# Substitutions in a minibinder against an acyl dehydratase

The target, an acyl dehydratase from Actinomycetes: MLSAAALAELPGTTIPGGRWSLRPHENWLAADALYATPSGTPHPVLAFVGAQRGLGVSVAGLFALFGTAMAEGPLLTDCELDLPGELRVGVEYAVSGEVLAAERKTGRRLGTFDLVTARFSITVADTGELVAAVTNTYALRRQA

The starting binder, 74 residues long: HRTYRYKPGIPVSPFSDDVDDDEAIVRLALLFQAAELANSDDPAEREAAEKIFAATTLDEVRRYARELRELRSR

In silico complex, binder last:
Amino acid sequence: MLSAAALAELPGTTIPGGRWSLRPHENWLAADALYATPSGTPHPVLAFVGAQRGLGVSVAGLFALFGTAMAEGPLLTDCELDLPGELRVGVEYAVSGEVLAAERKTGRRLGTFDLVTARFSITVADTGELVAAVTNTYALRRQA
Amino acid sequence: HRTYRYKPGIPVSPFSDDVDDDEAIVRLALLFQAAELANSDDPAEREAAEKIFAATTLDEVRRYARELRELRSR
Repeated sequence: MLSAAALAELPGTTIPGGRWSLRPHENWLAADALYATPSGTPHPVLAFVGAQRGLGVSVAGLFALFGTAMAEGPLLTDCELDLPGELRVGVEYAVSGEVLAAERKTGRRLGTFDLVTARFSITVADTGELVAAVTNTYALRRQA
Repeated sequence: HRTYRYKPGIPVSPFSDDVDDDEAIVRLALLFQAAELANSDDPAEREAAEKIFAATTLDEVRRYARELRELRSR
């Protein structure tokens, strides 16, 4: 379990980031899963997918930065997708991430847990134009 | 410019390192739709969301997605 001091230092931590491009079948696949007609505008969930694939670390590696093993059952409690631009198939994007906030909580049923908020920015690699920001809050159980 | 807010309350396992990339897209699309419907005024929509959150296999996910589409077409 992270110390309270180590938790308080998480805000400002950078997540390595990487590159991502939306493939044509992935756009179709999200629409098909919902039994909807594919449109020219990709489904907003694909911004979440891009942030995950552009982490620059494994998913397990992400939670290790927060002092959490996958077996401890981290939860995604909140996700905000902000799309000032439009995702397009075949464009190369850059993904960068940062921890915005970290807070320790105590609940009657959950005991001690940490809430960590991270934001991932998806920019066009060539221009730097921001097309999406994905802000996730994770609940991390802390064993006594 | 659009903002979408979800409160899924799900484990991270549907998009963990071991999940096939295409399966992760399918599961995430349905989980985020379920998160939108979880507080619907329509009890049928709330029930559909609960089934999708509880699904553990791709066959269950596909079945509940079909049920949701039929509900929406009414």

The site on the target combines a strand running from L75 to L83 with a helical surface that includes L29, A33, F48, V49, Q52 and V59. The binder pairs its own strand with the target's, crosses the site with a loop, and lays its first helix against the helical surface.

Structures and binding effects here all come from a predictive model, so they are presumably sensible estimates, but none is a measurement. Each trial modifies the reference, the best design so far, and is compared with it.

## Trial 1: P11->L/I25->V/R62->H/R66->L

Q: What happens when the binder's loop, first helix and third helix change together?

A: The design is predicted to bind worse. Binder L11 keeps the contact with target L75 and adds G73, while the shorter V25 still meets target L29, A30 and V49 but loses E26. Binder positions 62 and 66 relate to target Y35 much as before. Trimming residue 25 may cost useful packing, but no single substitution can be blamed. The starting design remains the reference.

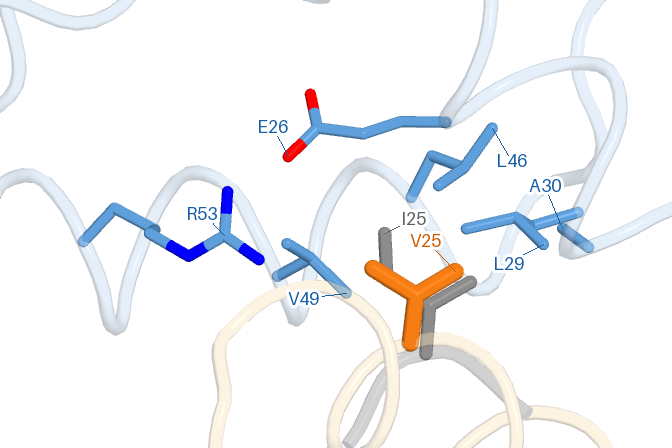
Close-up of I25->V near target E26, L29, A30 and V49, with the old side chain gray, the new one orange and the target's residues blue. Each close-up shows one of several predicted models, with close polar atoms joined by dashes; the text follows the consensus of the predictions, so the two can differ.

## Trial 2: D17->S

Q: How does serine fare in place of this loop aspartate?

A: Predicted binding is weaker, and the substitution is dropped. Binder D17 rests against target S58 and V59 and hydrogen-bonds to the backbone of V59 and A60, whereas serine makes no lasting contact. A carboxylate is a good acceptor for backbone NH groups, and the short, neutral serine probably cannot replace it.

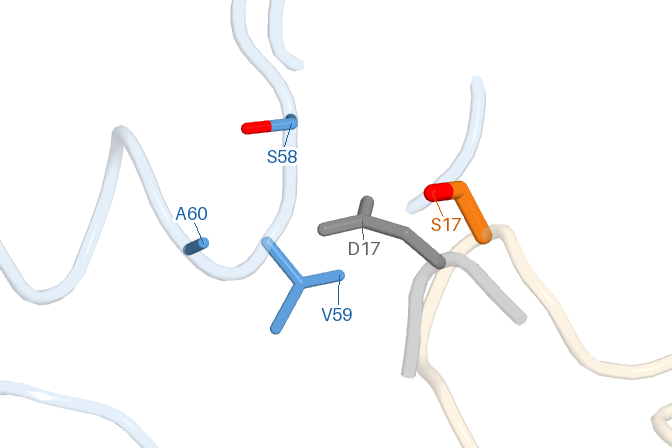
Close-up of D17->S with target S58, V59 and A60.

## Trial 3: P8->L

Q: What does leucine do just past the end of the binder's strand?

A: This design is predicted to bind better and becomes the reference. Binder P8 touches target L76 and D78. Leucine keeps L76, gives up D78 and forms a backbone hydrogen bond with target T77. Proline has no backbone NH to donate, so replacing it plausibly extends the strand pairing, which may outweigh some packing lost elsewhere.

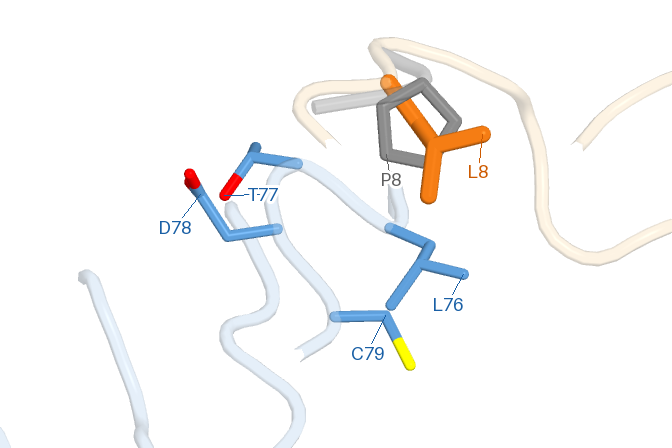
Close-up of P8->L with target L76, T77, D78 and C79.

## Trial 4: I10->V

Q: Does it matter if this loop isoleucine is one carbon smaller?

A: Predicted binding is about the same, so the reference stands. Binder V10 loses its packing against target L76 but keeps the backbone hydrogen bond to it, and binder V12 picks up target Y138. The main chain seems to matter more here than the extra carbon.

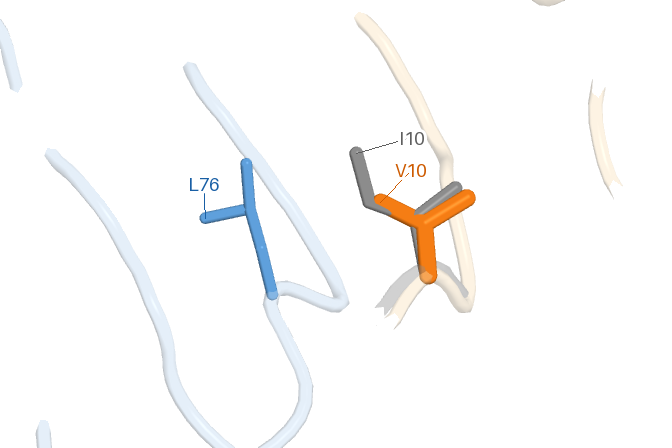
Close-up of I10->V with target L76.

## Trial 5: F15->L

Q: What follows from exchanging the loop's aromatic ring for leucine?

A: The binder is less likely to bind, by the model, and F15 stays. Its ring lies against target F48, Q52 and L76, while leucine makes only a backbone hydrogen bond to Q52. Binder V12 gains packing, but binder D17 loses its bond to target A60. In this setting, the ring seems to fill space that the smaller side chain leaves open.

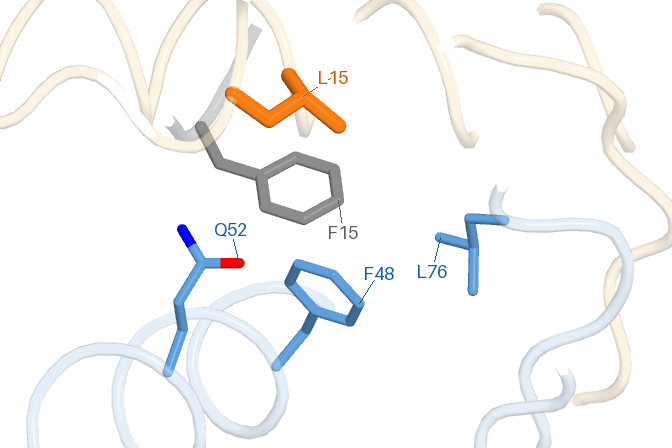
Close-up of F15->L with target F48, Q52 and L76.

## Trial 6: D17->E

Q: What if binder position 17 keeps its charge on a longer side chain?

A: The substitution is expected to hurt and is set aside. Glutamate still touches target S58 and hydrogen-bonds to the V59 backbone, but the bond to A60 and the packing against V59 disappear. Taken with the serine result, this suggests that the position needs aspartate's particular reach as well as its charge.

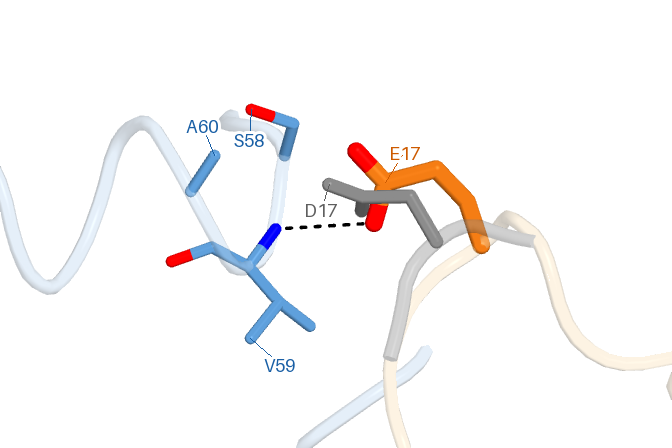
Close-up of D17->E with target S58, V59 and A60.

## Trial 7: F15->T

Q: How does a small polar residue do at binder position 15?

A: The design is predicted to bind worse, leaving the reference unchanged. Threonine hydrogen-bonds to target Q52 through both backbone and side chain, but gives up the ring's packing against F48, Q52 and L76. Binder D21 also gains a salt bridge to target R23. These polar additions apparently do not repay the lost hydrophobic contact.

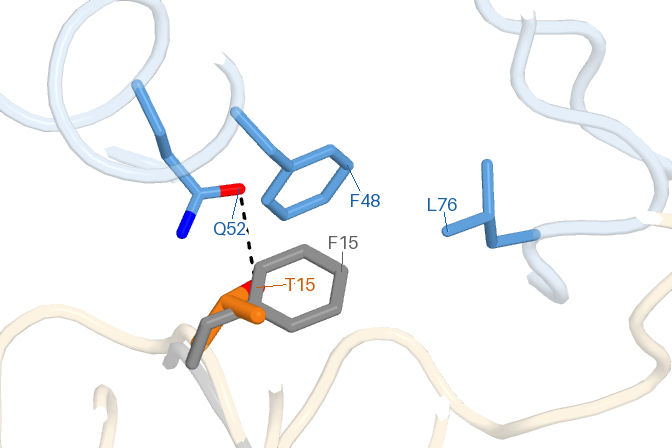
Close-up of F15->T with target F48, Q52 and L76.

## Trial 8: L28->I/R69->H

Q: What comes of pairing a substitution in the first helix with one in the third?

A: Predicted binding is stronger, and both pass into the new reference. Binder L28 touches target F48, and isoleucine, which branches nearer the backbone, reaches V49 as well. Binder H69 still rests against target Y35 but lacks arginine's hydrogen bond to that residue's backbone. Fuller hydrophobic packing at position 28 is a plausible cause, though neither substitution is tested alone.

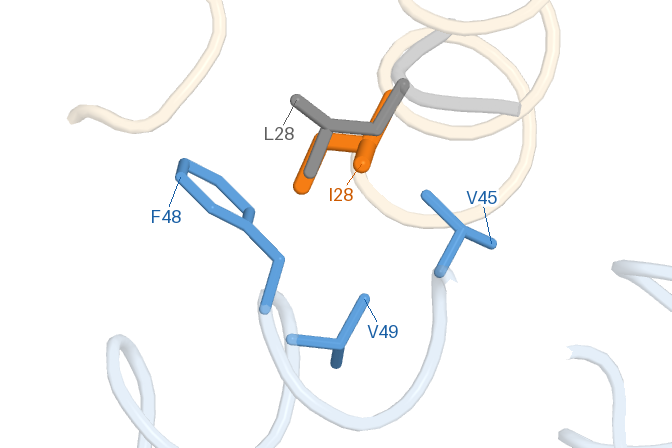
Close-up of L28->I with target V45, F48 and V49.

## Trial 9: I25->Y

Q: What is the effect of a large aromatic residue in the binder's first helix?

A: Tyrosine is expected to hurt, so I25 is retained. Isoleucine sits among target E26, L29, A30 and V49. Tyrosine trades L29 and A30 for L22 and L46 and hydrogen-bonds to target W20 and E26. Meanwhile, binder D17 loses packing against target V59, and binder D21 loses its backbone bond to target R53. The bulky ring may gain its contacts by unseating its neighbours.

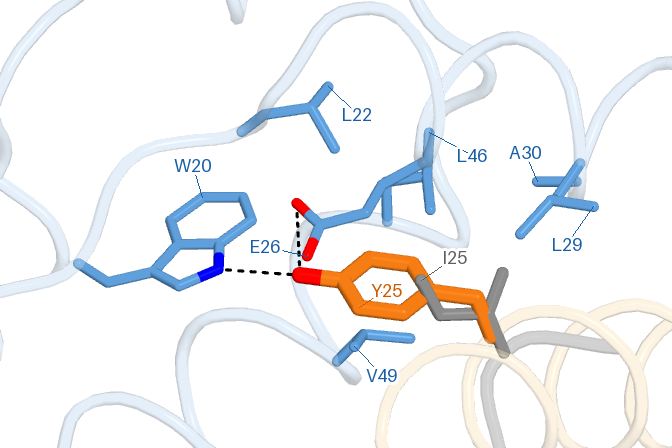
Close-up of I25->Y with target W20, L22, E26, L29, A30, L46 and V49.

## Trial 10: D17->F

Q: And if binder position 17 becomes hydrophobic?

A: Predicted binding is far weaker, and the aspartate stays. Phenylalanine cannot make its hydrogen bond to the target V59 backbone, and instead lies against target F48, Q52, V59 and L76. Binder F15 loses F48 and L76, while binder V19 comes into contact with target Q52 and R53. The new ring appears to displace F15 and rearrange the loop, on top of removing a polar anchor.

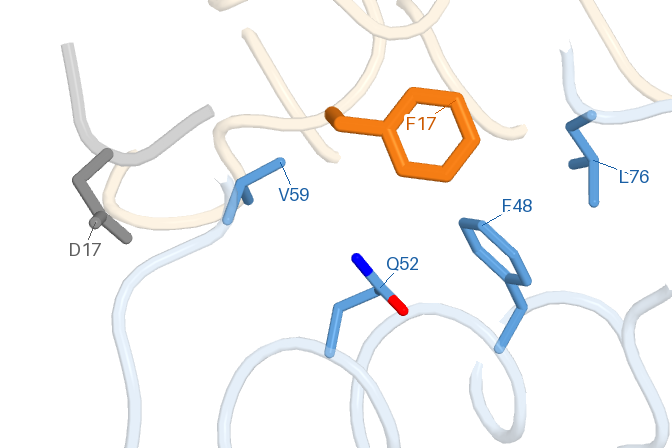
Close-up of D17->F with target F48, Q52, V59 and L76, the old binder laid onto the new pose.

## Trial 11: S16->D

Q: What does an extra negative charge in the loop do?

A: The model expects essentially no change in binding, and the substitution is not kept. Serine and aspartate at binder position 16 both only graze target V59 and M70, which probably leaves the side chain little to influence. Binder D21 loses a salt bridge to target R53 at no evident cost.

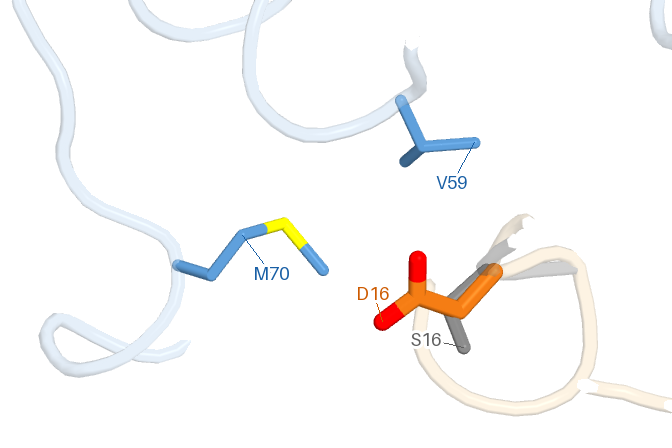
Close-up of S16->D with target V59 and M70.

## Trial 12: L30->I

Q: What happens when this leucine in the first helix becomes its isomer?

A: The design is more likely to bind, by the model, and takes over as the reference. Either side chain touches target A33, so the local contact does not explain the gain. Elsewhere, binder F15 regains target Q52, binder F32 regains target L76, and binder D17 recovers its bond to target A60. Isoleucine may subtly change how the helix and loop sit.

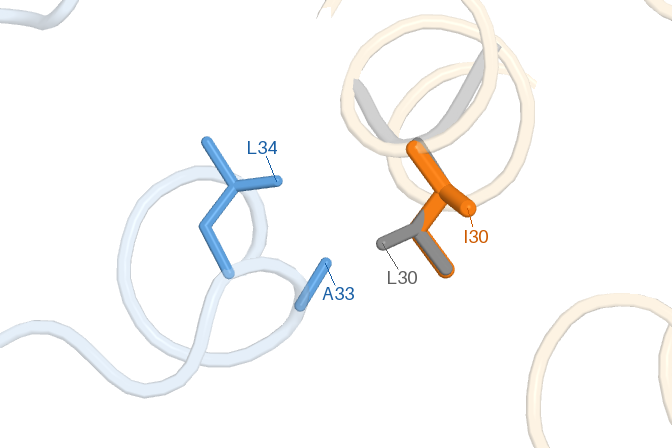
Close-up of L30->I with target A33 and L34.

## Trial 13: H1->M

Q: How does methionine fare at the binder's N-terminus?

A: Predicted binding holds level, and H1 remains. Both residues lie against target L83 and P84, and methionine adds D82. A chain end is often mobile, which may be why the extra contact counts for little.

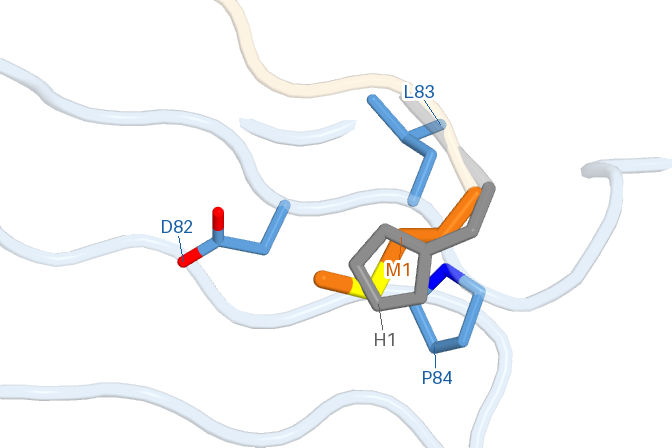
Close-up of H1->M with target D82, L83 and P84.

## Trial 14: D21->P/F53->L

Q: What results from a proline at the start of the first helix and a leucine in the second?

A: The pair is expected neither to help nor to hurt, and is not carried forward. Binder P21 keeps the backbone hydrogen bond to target R53 but loses aspartate's packing and salt bridge with it. Binder position 53 has no stable target contact in either form. As in trial 11, the salt bridge looks dispensable, and proline is often tolerated in a helix's first turn.

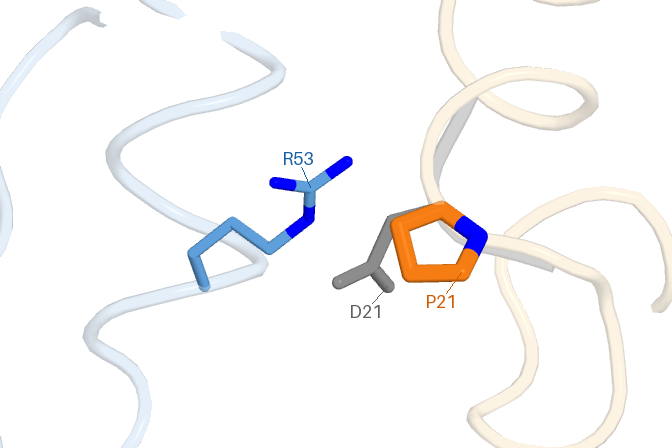
Close-up of D21->P with target R53.

## Trial 15: I10->V/F15->L/L37->A/A65->G

Q: What happens when two loop substitutions seen earlier join two new ones in the helices?

A: The combination is predicted to bind better, and all four enter the reference. Binder V10 keeps its backbone bond to target L76, and binder L15 again trades the ring's packing for a backbone bond to target Q52. Binder position 37 stays clear of the target, and position 65 only brushes target Y35. Elsewhere, binder V12 gains target Y138, binder S16 gains target V59, and binder D22 no longer sits close to the like charge of target E26.

On an earlier reference, I10->V alone is neutral and F15->L alone is predicted to hurt. The contacts do not clearly explain the reversal, so the credit belongs to the set in its present background.

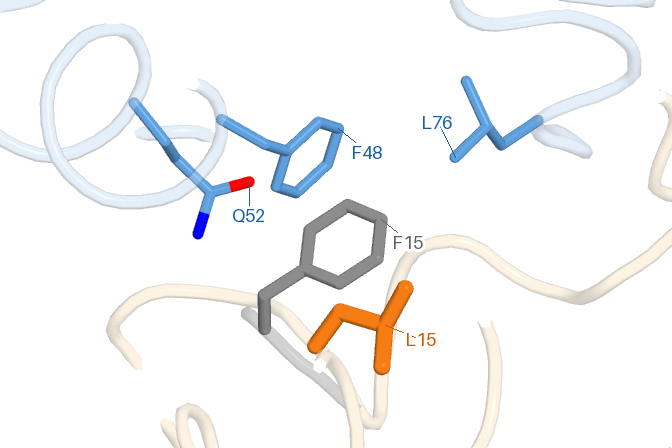
Close-up of F15->L with target F48, Q52 and L76.

## Trial 16: V12->R

Q: What does a long, charged side chain do at this loop position?

A: Predicted binding is weaker, and valine is kept. Binder V12 nestles among target F63, M70, P74, L75, L76 and Y138, with a backbone hydrogen bond to P74. Arginine holds none of these contacts, and binder G9, V10 and L15 lose their backbone bonds to the target too. The hydrophobic pocket probably cannot accept the charge and length, so this stretch of loop pulls away.

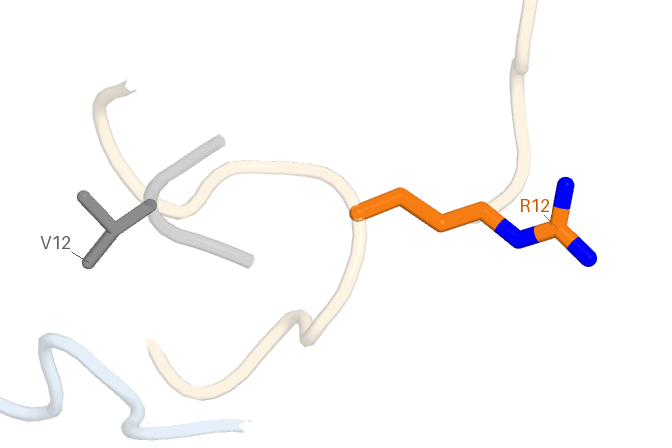
Close-up of V12->R, with the old binder laid onto the new pose and no target residues drawn.

## What this target wants from a binder

The best design comes from trial 15 and carries P8->L/I10->V/F15->L/L28->I/L30->I/L37->A/A65->G/R69->H. It is predicted to bind far better than the start, with a confidently modelled interface.

Its sequence: HRTYRYKLGVPVSPLSDDVDDDEAIVRIAILFQAAEAANSDDPAEREAAEKIFAATTLDEVRRYGRELHELRSR

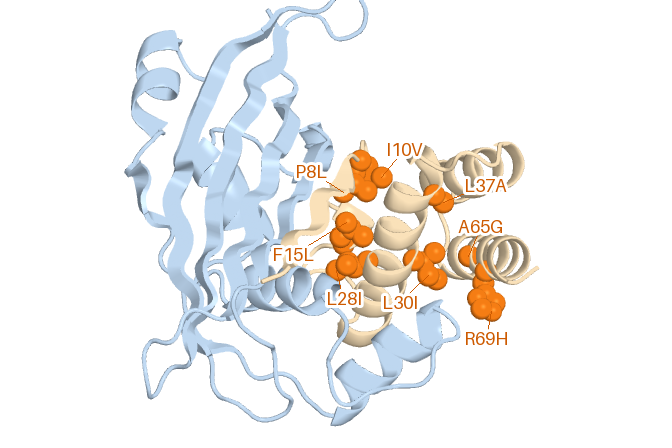
The whole final complex, with the target pale blue, the binder pale orange and the side chains that differ from the start as orange spheres.

The predictions favor continuous backbone pairing along the target's strand, extended by leucine in place of proline at binder position 8. Binder R5 and K7 complement target E80 and D78, though neither is varied here. In the loop, the model prefers a compact hydrophobic residue at position 12, for the pocket around target F63 and M70, and aspartate at 17, for the backbone at target V59.

In the binder's first helix, the predictions favor isoleucine at 25 and 30, and possibly at 28, with the untested F32 covering target V45 and F48. Position 15 depends on context: phenylalanine does better in single substitutions, yet leucine belongs to the best combination. Positions 1, 10, 16 and 21 appear to tolerate the replacements tried.

The changes to avoid, by the model, are arginine at binder position 12, tyrosine at 25, threonine at 15, and serine, glutamate or especially phenylalanine at 17.